# A minibinder on the acidic surface of a DUF547 protein

The starting design is a 71-residue minibinder that lays its first helix across a helix and a neighbouring strand region of its target, a DUF547 domain-containing protein from Bacteroidota. All structures and outcomes described here are computed predictions, not experimental measurements.

Target sequence: MKNLLVLLLFVFPYLIKAQPSHEAFDMLLKKHVDTNGGVNYKAFKSDETPLNDYLVEMMIDPPTRDWSDHEKLAYWINVYNALTIQLVLKYYPIESIKDIGASIQIPFVNTPWDIECFEIEDGKELSLNNIEHGIIRKDFEEPRIHFALVCAAVSCPKLLNEAYDPARLDRQLTAQTKAFLANTSKNKISSDRLELSKLFNWYGGDFRKNGSLIDFLNPYTTVKIDANAKTSFLDYDWRLNEQ

Starting binder sequence: LNFSFDDDDLSDDEKLRRAMFKLRVGFRAERSGFLSPAVEARIDRGKARYQRRFGGDPRFRRFLREEARAQ

Predicted complex (target, then binder):
């Protein structure tokens, strides 16, 4: 009998050095979110446990310095959206995410986006606002994140019905940007007139770092927008993005 | 869930702080009552692994006593 024991030579107890998987969140999004970004929150409430399991894994296995920028950015976008869903499910049924918490709300003080909900090292806990503004906007020069980070409202960009993936991140962000601009309930775009989501006003500086707002928009629209097009902003519907 | 002592070039003190952080997150989540039994079991195995590595360290023993009181 030949080499009977050769296969036992590599019995090192390897500690697998793997990034946490987004598959659990991907499956939840595919199950509960339609192609227009409408969420079945009632049914999603029944799957709160796998959502909580996913978020605990994300907290325990955070990005390290050896991760690529796409790996880090996909992680934070997925965490942000998962936390937003978790927040809504916690208080569901609600008519709007803005109904959560205090009756009088001061931005960056006591809004739903200021609730500390994600533990990191050094005894700190992050809010959604900390993640968006202190990490994503600060560490990544990527204006298309504004079409990926959702606020659970009808007028938000659609919630993507799959997790963001590092290898496909650029395509996913491009598709989200094009879909948002093409949605006539959220943006009305012609060559000489723009009626835009208030998102472009709230984050206007992010869209002007490499040219005008119109310079940013033109690659993502089927209509060529004139440099002198007139801009106005549409009302923003905060009702829950429910199916 | 990675409770290994793993691949970081961290000092022993940094490894201890990270281990205590991971367990604090796990124990808080277990107290919420919203974790699957499989994830709870993985947290329990992580505690056992860290107890073998750090059980002789007074900082780790104090941490476990404080977490037990939080129950």
């Amino acid at each position: 009998m030949k080499n009977l024991l050769v296969l036992l030579l590599f019995v090192f107890p390897y500690l697998i050095k793997a990034q946490p998987s987004h598959e659990a969140f991907d499956m939840l999004l595919k199950k509960h979110v339609d192609t227009n970004g409408g969420v079945n929150y009632k049914a999603f409430k029944s799957d709160e446990t796998p959502l909580n399991d996913y978020l605990v894994e994300m907290m325990i296995d955070p990005p390290t310095r050896d991760w690529s920028d796409h790996e880090k950015l996909a992680y934070w976008i997925n965490v942000y959206n998962a936390l937003t869903i978790q927040l809504v499910l916690k208080y569901y049924p609600i008519e709007s995410i803005k109904d959560i918490g205090a009756s009088i709300q001061i931005p960056f003080v006591n809004t739903p986006w200021d609730i500390e909900c994600f533990e990191i090292e050094d005894g700190k806990e992050l809010s959604l606002n900390n993640i968006e503004h202190g990490i994503i906007r600060k560490d990544f020069e990527e204006p298309r994140i504004h079409f990926a980070l959702v606020c659970a409202a009808v007028s938000c960009p659609k919630l993507l019905n799959e997790a963001y993936d590092p290898a496909r991140l650029d395509r996913q962000l491009t598709a989200q940007t094009k879909a948002f601009l093409a949605n006539t309930s959220k943006n009305k775009i012609s060559s000489d007139r723009l009626e835009l989501s208030k998102l472009f006003n709230w984050y206007g500086g992010d869209f002007r770092k490499n040219g005008s707002l119109i310079d940013f928009l033109n690659p993502y629209t089927t209509v060529k927008i004139d440099a002198n097009a007139k801009t106005s902003f549409l009302d923003y519907d905060w009702r829950l993005n429910e199916q | 869930l990675n409770f290994s002592f793993d691949d970081d070039d961290l000092s022993d003190d940094e490894k201890l702080r990270r281990a205590m952080f991971k367990l604090r997150v796990g124990f808080r989540a277990e107290r919420s009552g919203f974790l699957s039994p499989a994830v709870e079991a993985r947290i329990d195995r992580g505690k056992a692994r860290y107890q073998r590595r750090f059980g002789g360290d007074p900082r780790f023993r104090r941490f476990l006593r404080e977490e037990a009181r939080a129950q």

At the centre, binder F21 and V25 cover a patch formed by target M59, I60 and E119 to E121. Around them, binder R18, K22, R24 and R28 pair with target carboxylates. The binder's N-terminus lies against target V56, E57, I60 and D61, while its loop after helix 1 meets target N52 and D53. Each mutant is made from, and compared with, the template, meaning the best design so far.

## The loop after helix 1 and the central patch

With the starting design as the baseline, F34I with D44Y raises predicted affinity. Binder I34 keeps the packing against target N52 and adds a backbone hydrogen bond to it, and binder F21 now reaches target M59. Position 44, in helix 2, makes no lasting contact before or after. The smaller side chain may let the loop settle closer, but neither mutation is tested alone. Both enter the template.

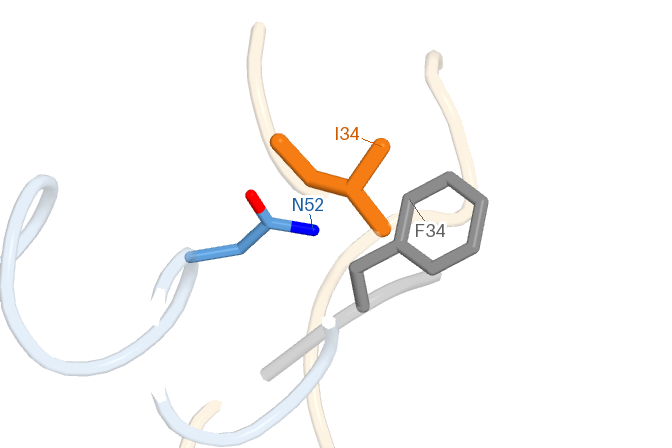
F34I beside target N52, with the old side chain in gray, the new one in orange and target residues in blue. Throughout, dashed lines are the polar contacts of just the one model drawn; the text follows the consensus of the predictions, so the two can differ.

If F21H, R28K and A70L were made, binding would probably be about the same. Binder H21 still rests on target E119 to E121 and trades packing on target M59 for a hydrogen bond to its backbone. Binder K28 keeps the salt bridge to target E125 but not E119, and position 70, in helix 3, stays outside the interface. Histidine appears an adequate substitute for the phenyl ring.

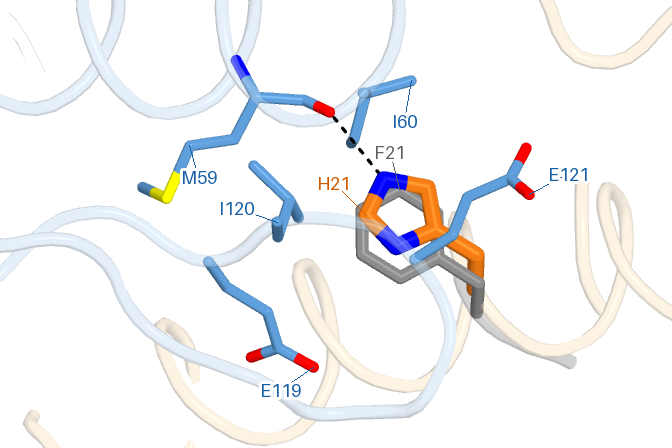
F21H among target M59, I60 and E119 to E121.

## The N-terminal loop and helix 1

One would expect the L1H, D7H mutant to bind far more weakly than the template. Binder L1 had lain against target E57 and I60, with a backbone hydrogen bond to the former. In the shifted pose, H1 only grazes target K138 and D139, while the previously free position 7 meets target K17 and D66. Binder N2 also loses target D61, suggesting that the N-terminal anchor has come loose.

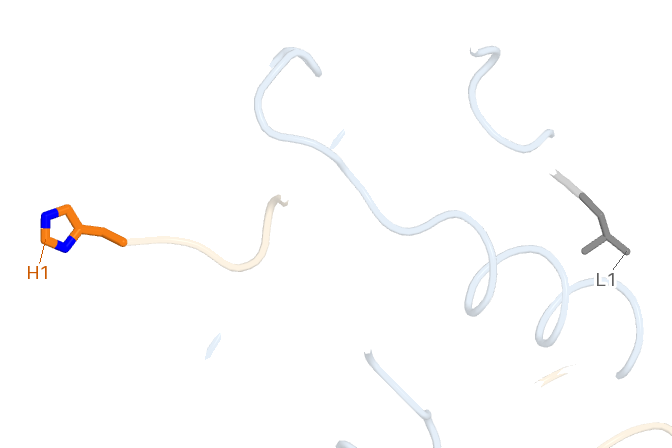
L1H, with the old binder laid onto the new pose and no target residue near enough to draw.

When L1F, N2S and R28A are introduced, the modelled complex is weaker. Binder F1 retains target I60 but loses E57, S2 no longer hydrogen-bonds to target D61, and A28 cannot form the salt bridges to target E119 and E125. Each mutation removes a polar interaction, so any of them could contribute.

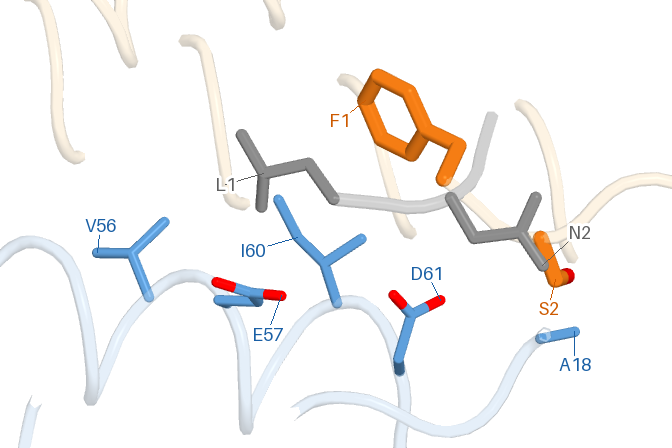
L1F and N2S near target V56, E57, I60 and D61.

Probably, R18K with F21H leaves the binder holding the target about as tightly as before. Binder K18 preserves the salt bridge to target E121, suggesting that either positive side chain serves. Binder H21 hydrogen-bonds to the backbone of target M59 and I120, perhaps offsetting the loss of phenylalanine's packing on M59. The template is unchanged.

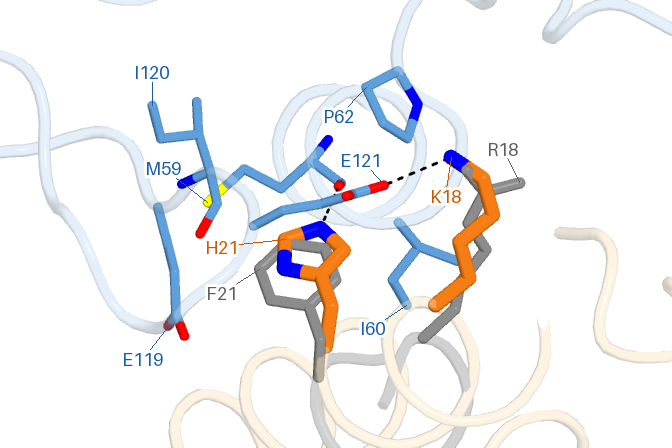
F21H and R18K with target M59, I60 and E119 to E121.

Relative to the template, L1R, K22W and V25Y sharply lower predicted affinity, and the mutant cannot be placed reliably on the target. In the template, binder L1, K22 and V25 all touch target I60, and K22 pairs with target D61. Crowding of this patch and loss of the charge pair are plausible causes, though there are no dependable new contacts to confirm either.

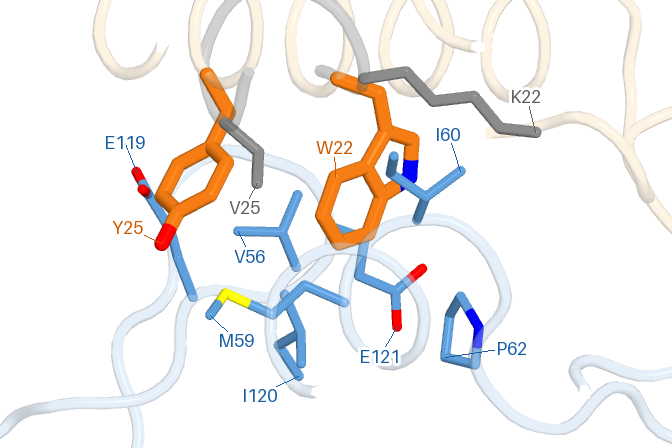
K22W and V25Y with target V56, M59, I60 and E119 to E121.

Were N2D, K22E and R24M made, binding would probably be severely compromised. No trustworthy pose emerges. Binder N2 and K22 had both engaged target D61, so the mutations would bring negative charges up to a carboxylate, while methionine cannot replace the salt bridge from binder R24 to target E119. Electrostatic mismatch is a likely explanation.

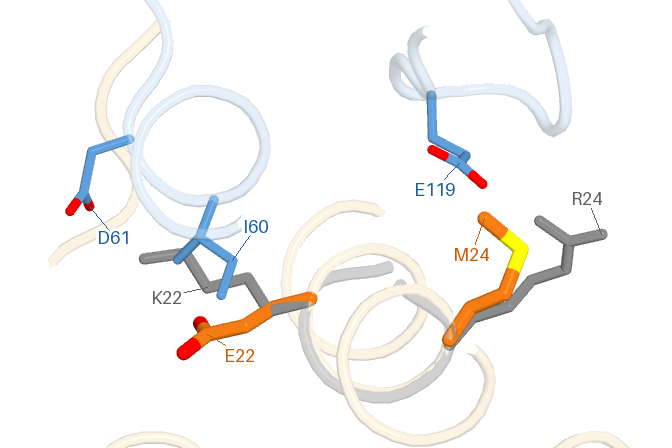
K22E and R24M with target I60, D61 and E119.

## Along the target helix

Compared with the template, the V25W, L35T, V39D mutant is expected to bind much more weakly. It docks differently, with binder W25 still on target M59 and hydrogen-bonded to E119, but off I60. Binder T35 loses leucine's contact with target V56, and D39 leaves target D53 and merely brushes T49. Central bulk, a more polar loop and repulsion between the aspartates could each play a part.

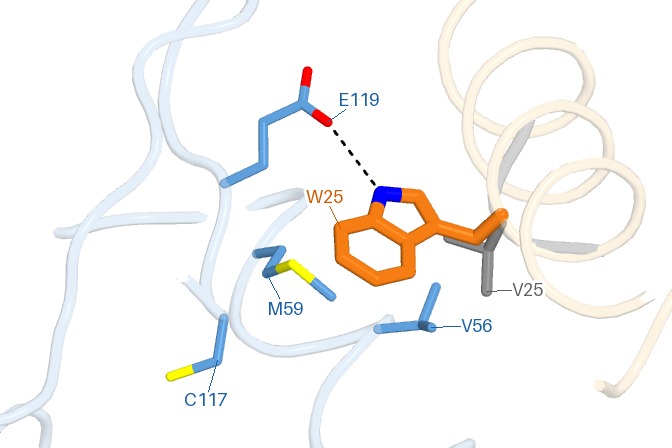
V25W near target V56, M59, C117 and E119, with the old binder laid onto the new pose.

With L1K, N2H and A29L introduced, the predicted complex is far weaker, and its geometry is uncertain. Binder L1 and N2 had held target E57 and D61 through backbone hydrogen bonds, and binder A29 had just reached target V56. Lysine may pack less well than leucine at the terminus, or position 29 may lack room for a larger residue.

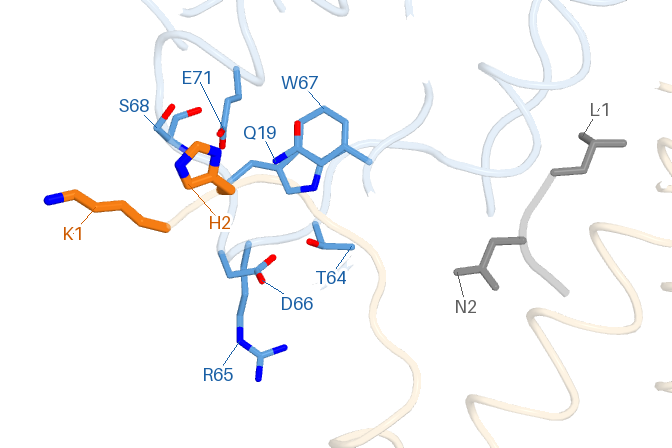
L1K and N2H, with the mutant laid onto the earlier design's pose, near target Q19, T64 to S68 and E71.

R24L with I34M probably leaves the binder less tightly bound. Binder M34 reproduces isoleucine's contacts with target N52. Binder L24, however, gives up the salt bridge to target E119, and binder R28 loses its own to target E125. The contacts point to position 24, although the pair is not separated.

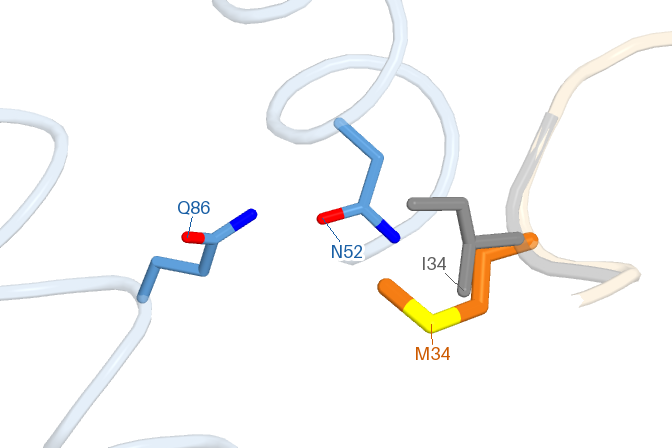
I34M beside target N52 and Q86.

## The target strands and the binder's acidic loop

Taking the template as the baseline, D7A, D9S and R28K lower computed affinity. Binder K28 keeps arginine's pairing with target E119 and E125, and position 7 remains unengaged. Binder S9 loses aspartate's salt bridge to target R65, the pose shifts, and binder L35 leaves target V56. Since R28K was tolerated in an earlier combination, the loss of loop charge is the likelier cause.

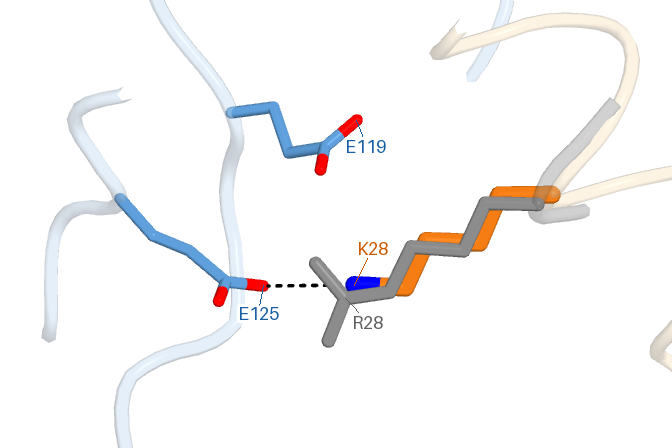
R28K with target E119 and E125.

If R18L, F21I and R42K were made, binding would probably suffer greatly. Binder L18 cannot pair with target E121, and I21 touches target E121 and D122 while abandoning M59, E119 and I120. Position 42, in helix 2, has no stable partner either way. A branched side chain seems to fill the central site less well than a flat ring, and the lost charge may add to the cost.

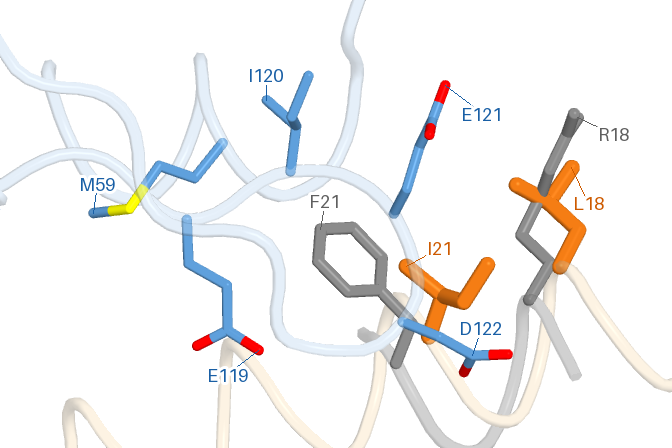
F21I and R18L with target M59 and E119 to D122.

One would expect the D8E, R42K mutant to bind about as tightly as the template. Binder E8 loses aspartate's salt bridge to target K17, and position 42 again stays clear of the target. This peripheral charge pair therefore appears dispensable. Neither mutation is kept.

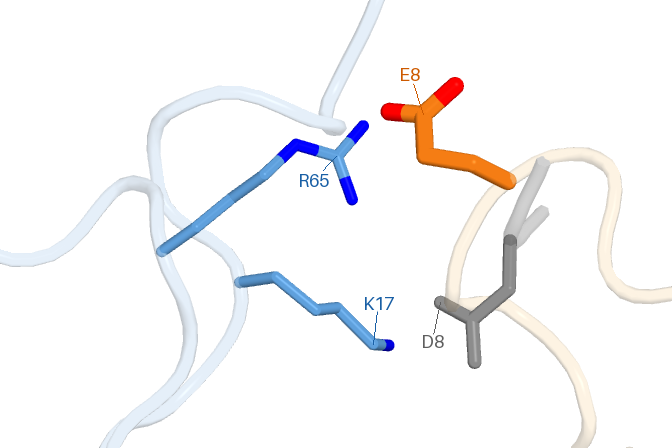
D8E near target K17 and R65.

When R24Q and R42V are introduced, the modelled complex is much weaker. Neutral Q24 loses the salt bridge to target E119, and the binder shifts so that its previously unengaged position 42 meets target I60. New salt bridges form elsewhere, but binder F21 and V25 both leave target M59. Added peripheral contacts apparently do not make up for a disturbed centre.

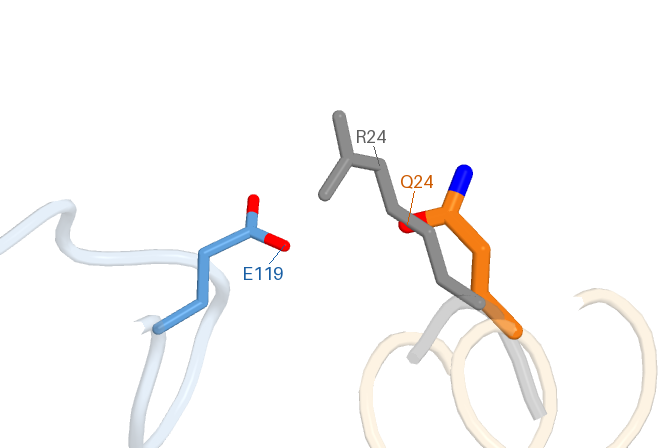
R24Q beside target E119.

Probably, F21I with L35V loosens the binder's hold. Binder V35 still covers target V56 and adds N52, but I21 slips out of the central site to touch only target D122. Binder R18 also loses its salt bridge to target E121, and binder L1 its hydrogen bond to target E57. This again suggests a preference for a ring at position 21.

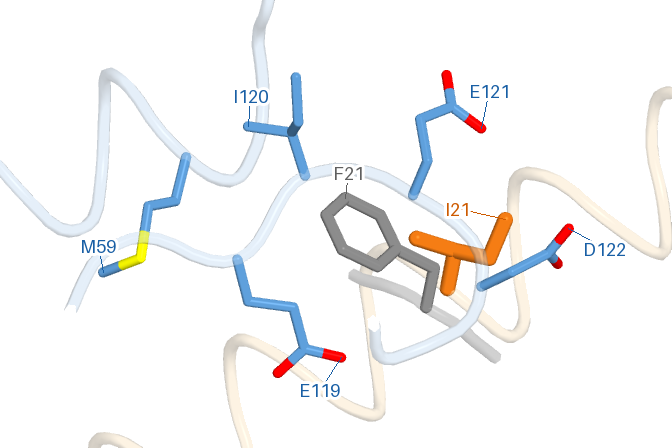
F21I with target M59 and E119 to D122.

## Helix 1 and its flanking loops

Against the template, D8E with G26A lowers predicted affinity. Binder E8 again loses target K17, a loss tolerated before, so suspicion falls on G26A. Binder G26 only skims target I60, and alanine makes no lasting contact. The added methyl may alter how helix 1 sits, but the contacts do not show why it would matter.

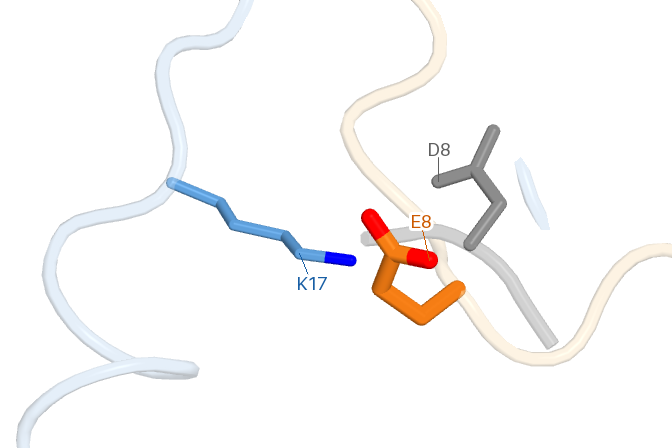
D8E beside target K17.

If R18K, F21H and E30I were made, binding would probably improve. Binder K18 pairs with target E121 and H21 hydrogen-bonds to the backbone of target M59 and I120, as in the earlier R18K, F21H mutant, which only matched the template. The difference is thus E30I, at least in this background. Neither residue at position 30 steadily touches the target, so the effect is presumably indirect, perhaps less repulsion from an acidic surface or better seating of binder A29, now against target V56. All three mutations enter the template.

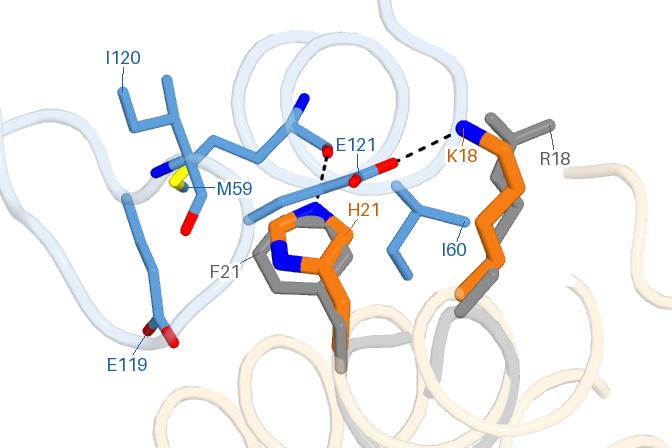
F21H and R18K among target M59, I60 and E119 to E121.

One would expect the F3Y, R24F, S36V mutant to bind far more weakly than this updated template. In a different pose, binder Y3 leaves target I60 and scarcely reaches V56, and binder F24 exchanges target E119 for target L5. Binder V36 moves to target E48 and N52, losing serine's backbone and side-chain hydrogen bonds to target D53. The missing hydroxyl and the missing positive charge are both plausible causes.

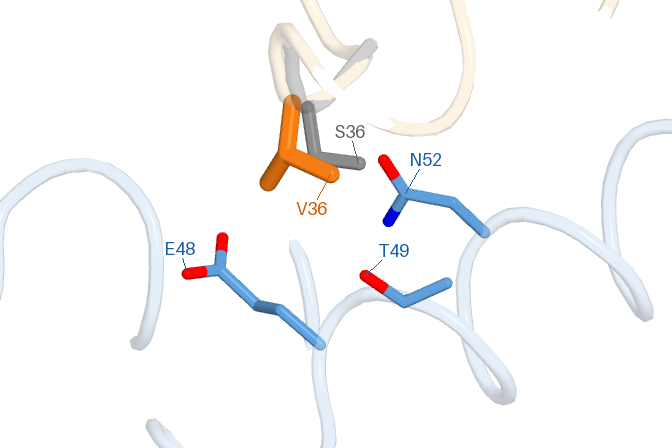
S36V near target E48, T49 and N52, with the old binder laid onto the new pose.

## What the target asks of a binder

The best design carries R18K, F21H, E30I, F34I and D44Y. It is predicted to bind far better than the starting design, through a confidently modelled interface.

Final binder sequence: LNFSFDDDDLSDDEKLRKAMHKLRVGFRAIRSGILSPAVEARIYRGKARYQRRFGGDPRFRRFLREEARAQ

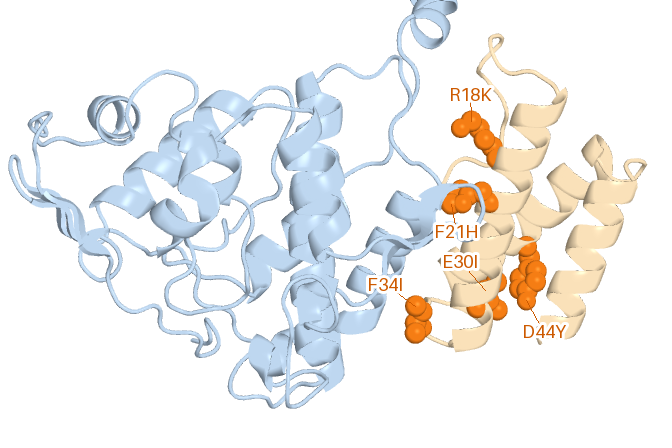
The whole final complex, with the target in pale blue, the binder in pale orange and side chains that differ from the start as orange spheres.

The predictions favor a closely fitted centre bordered by positive charge. Binder position 21 suits a flat ring, phenylalanine or histidine, between target M59 and E119 to E121, with compact V25, G26 and A29 further along the helix. Lysine or arginine serves at binder positions 18 and 28, facing the target's strand glutamates, and binder K22 complements target D61. Binder R24 is best retained: every mutant replacing it fares worse, although in the final model it packs against target E119 without a salt bridge. Just outside the interface, isoleucine is preferred to glutamate at binder position 30.

On the flanks, the models favor keeping binder L1 and N2 against target E57, I60 and D61, and binder I34, L35, S36 and V39 along target N52, D53 and V56. They disfavor isoleucine at binder position 21, bulky aromatics at 22 and 25, acidic residues facing target carboxylates, and replacement of the N-terminal leucine. Because these cautions come from combined mutations, they are firmest where several mutants agree.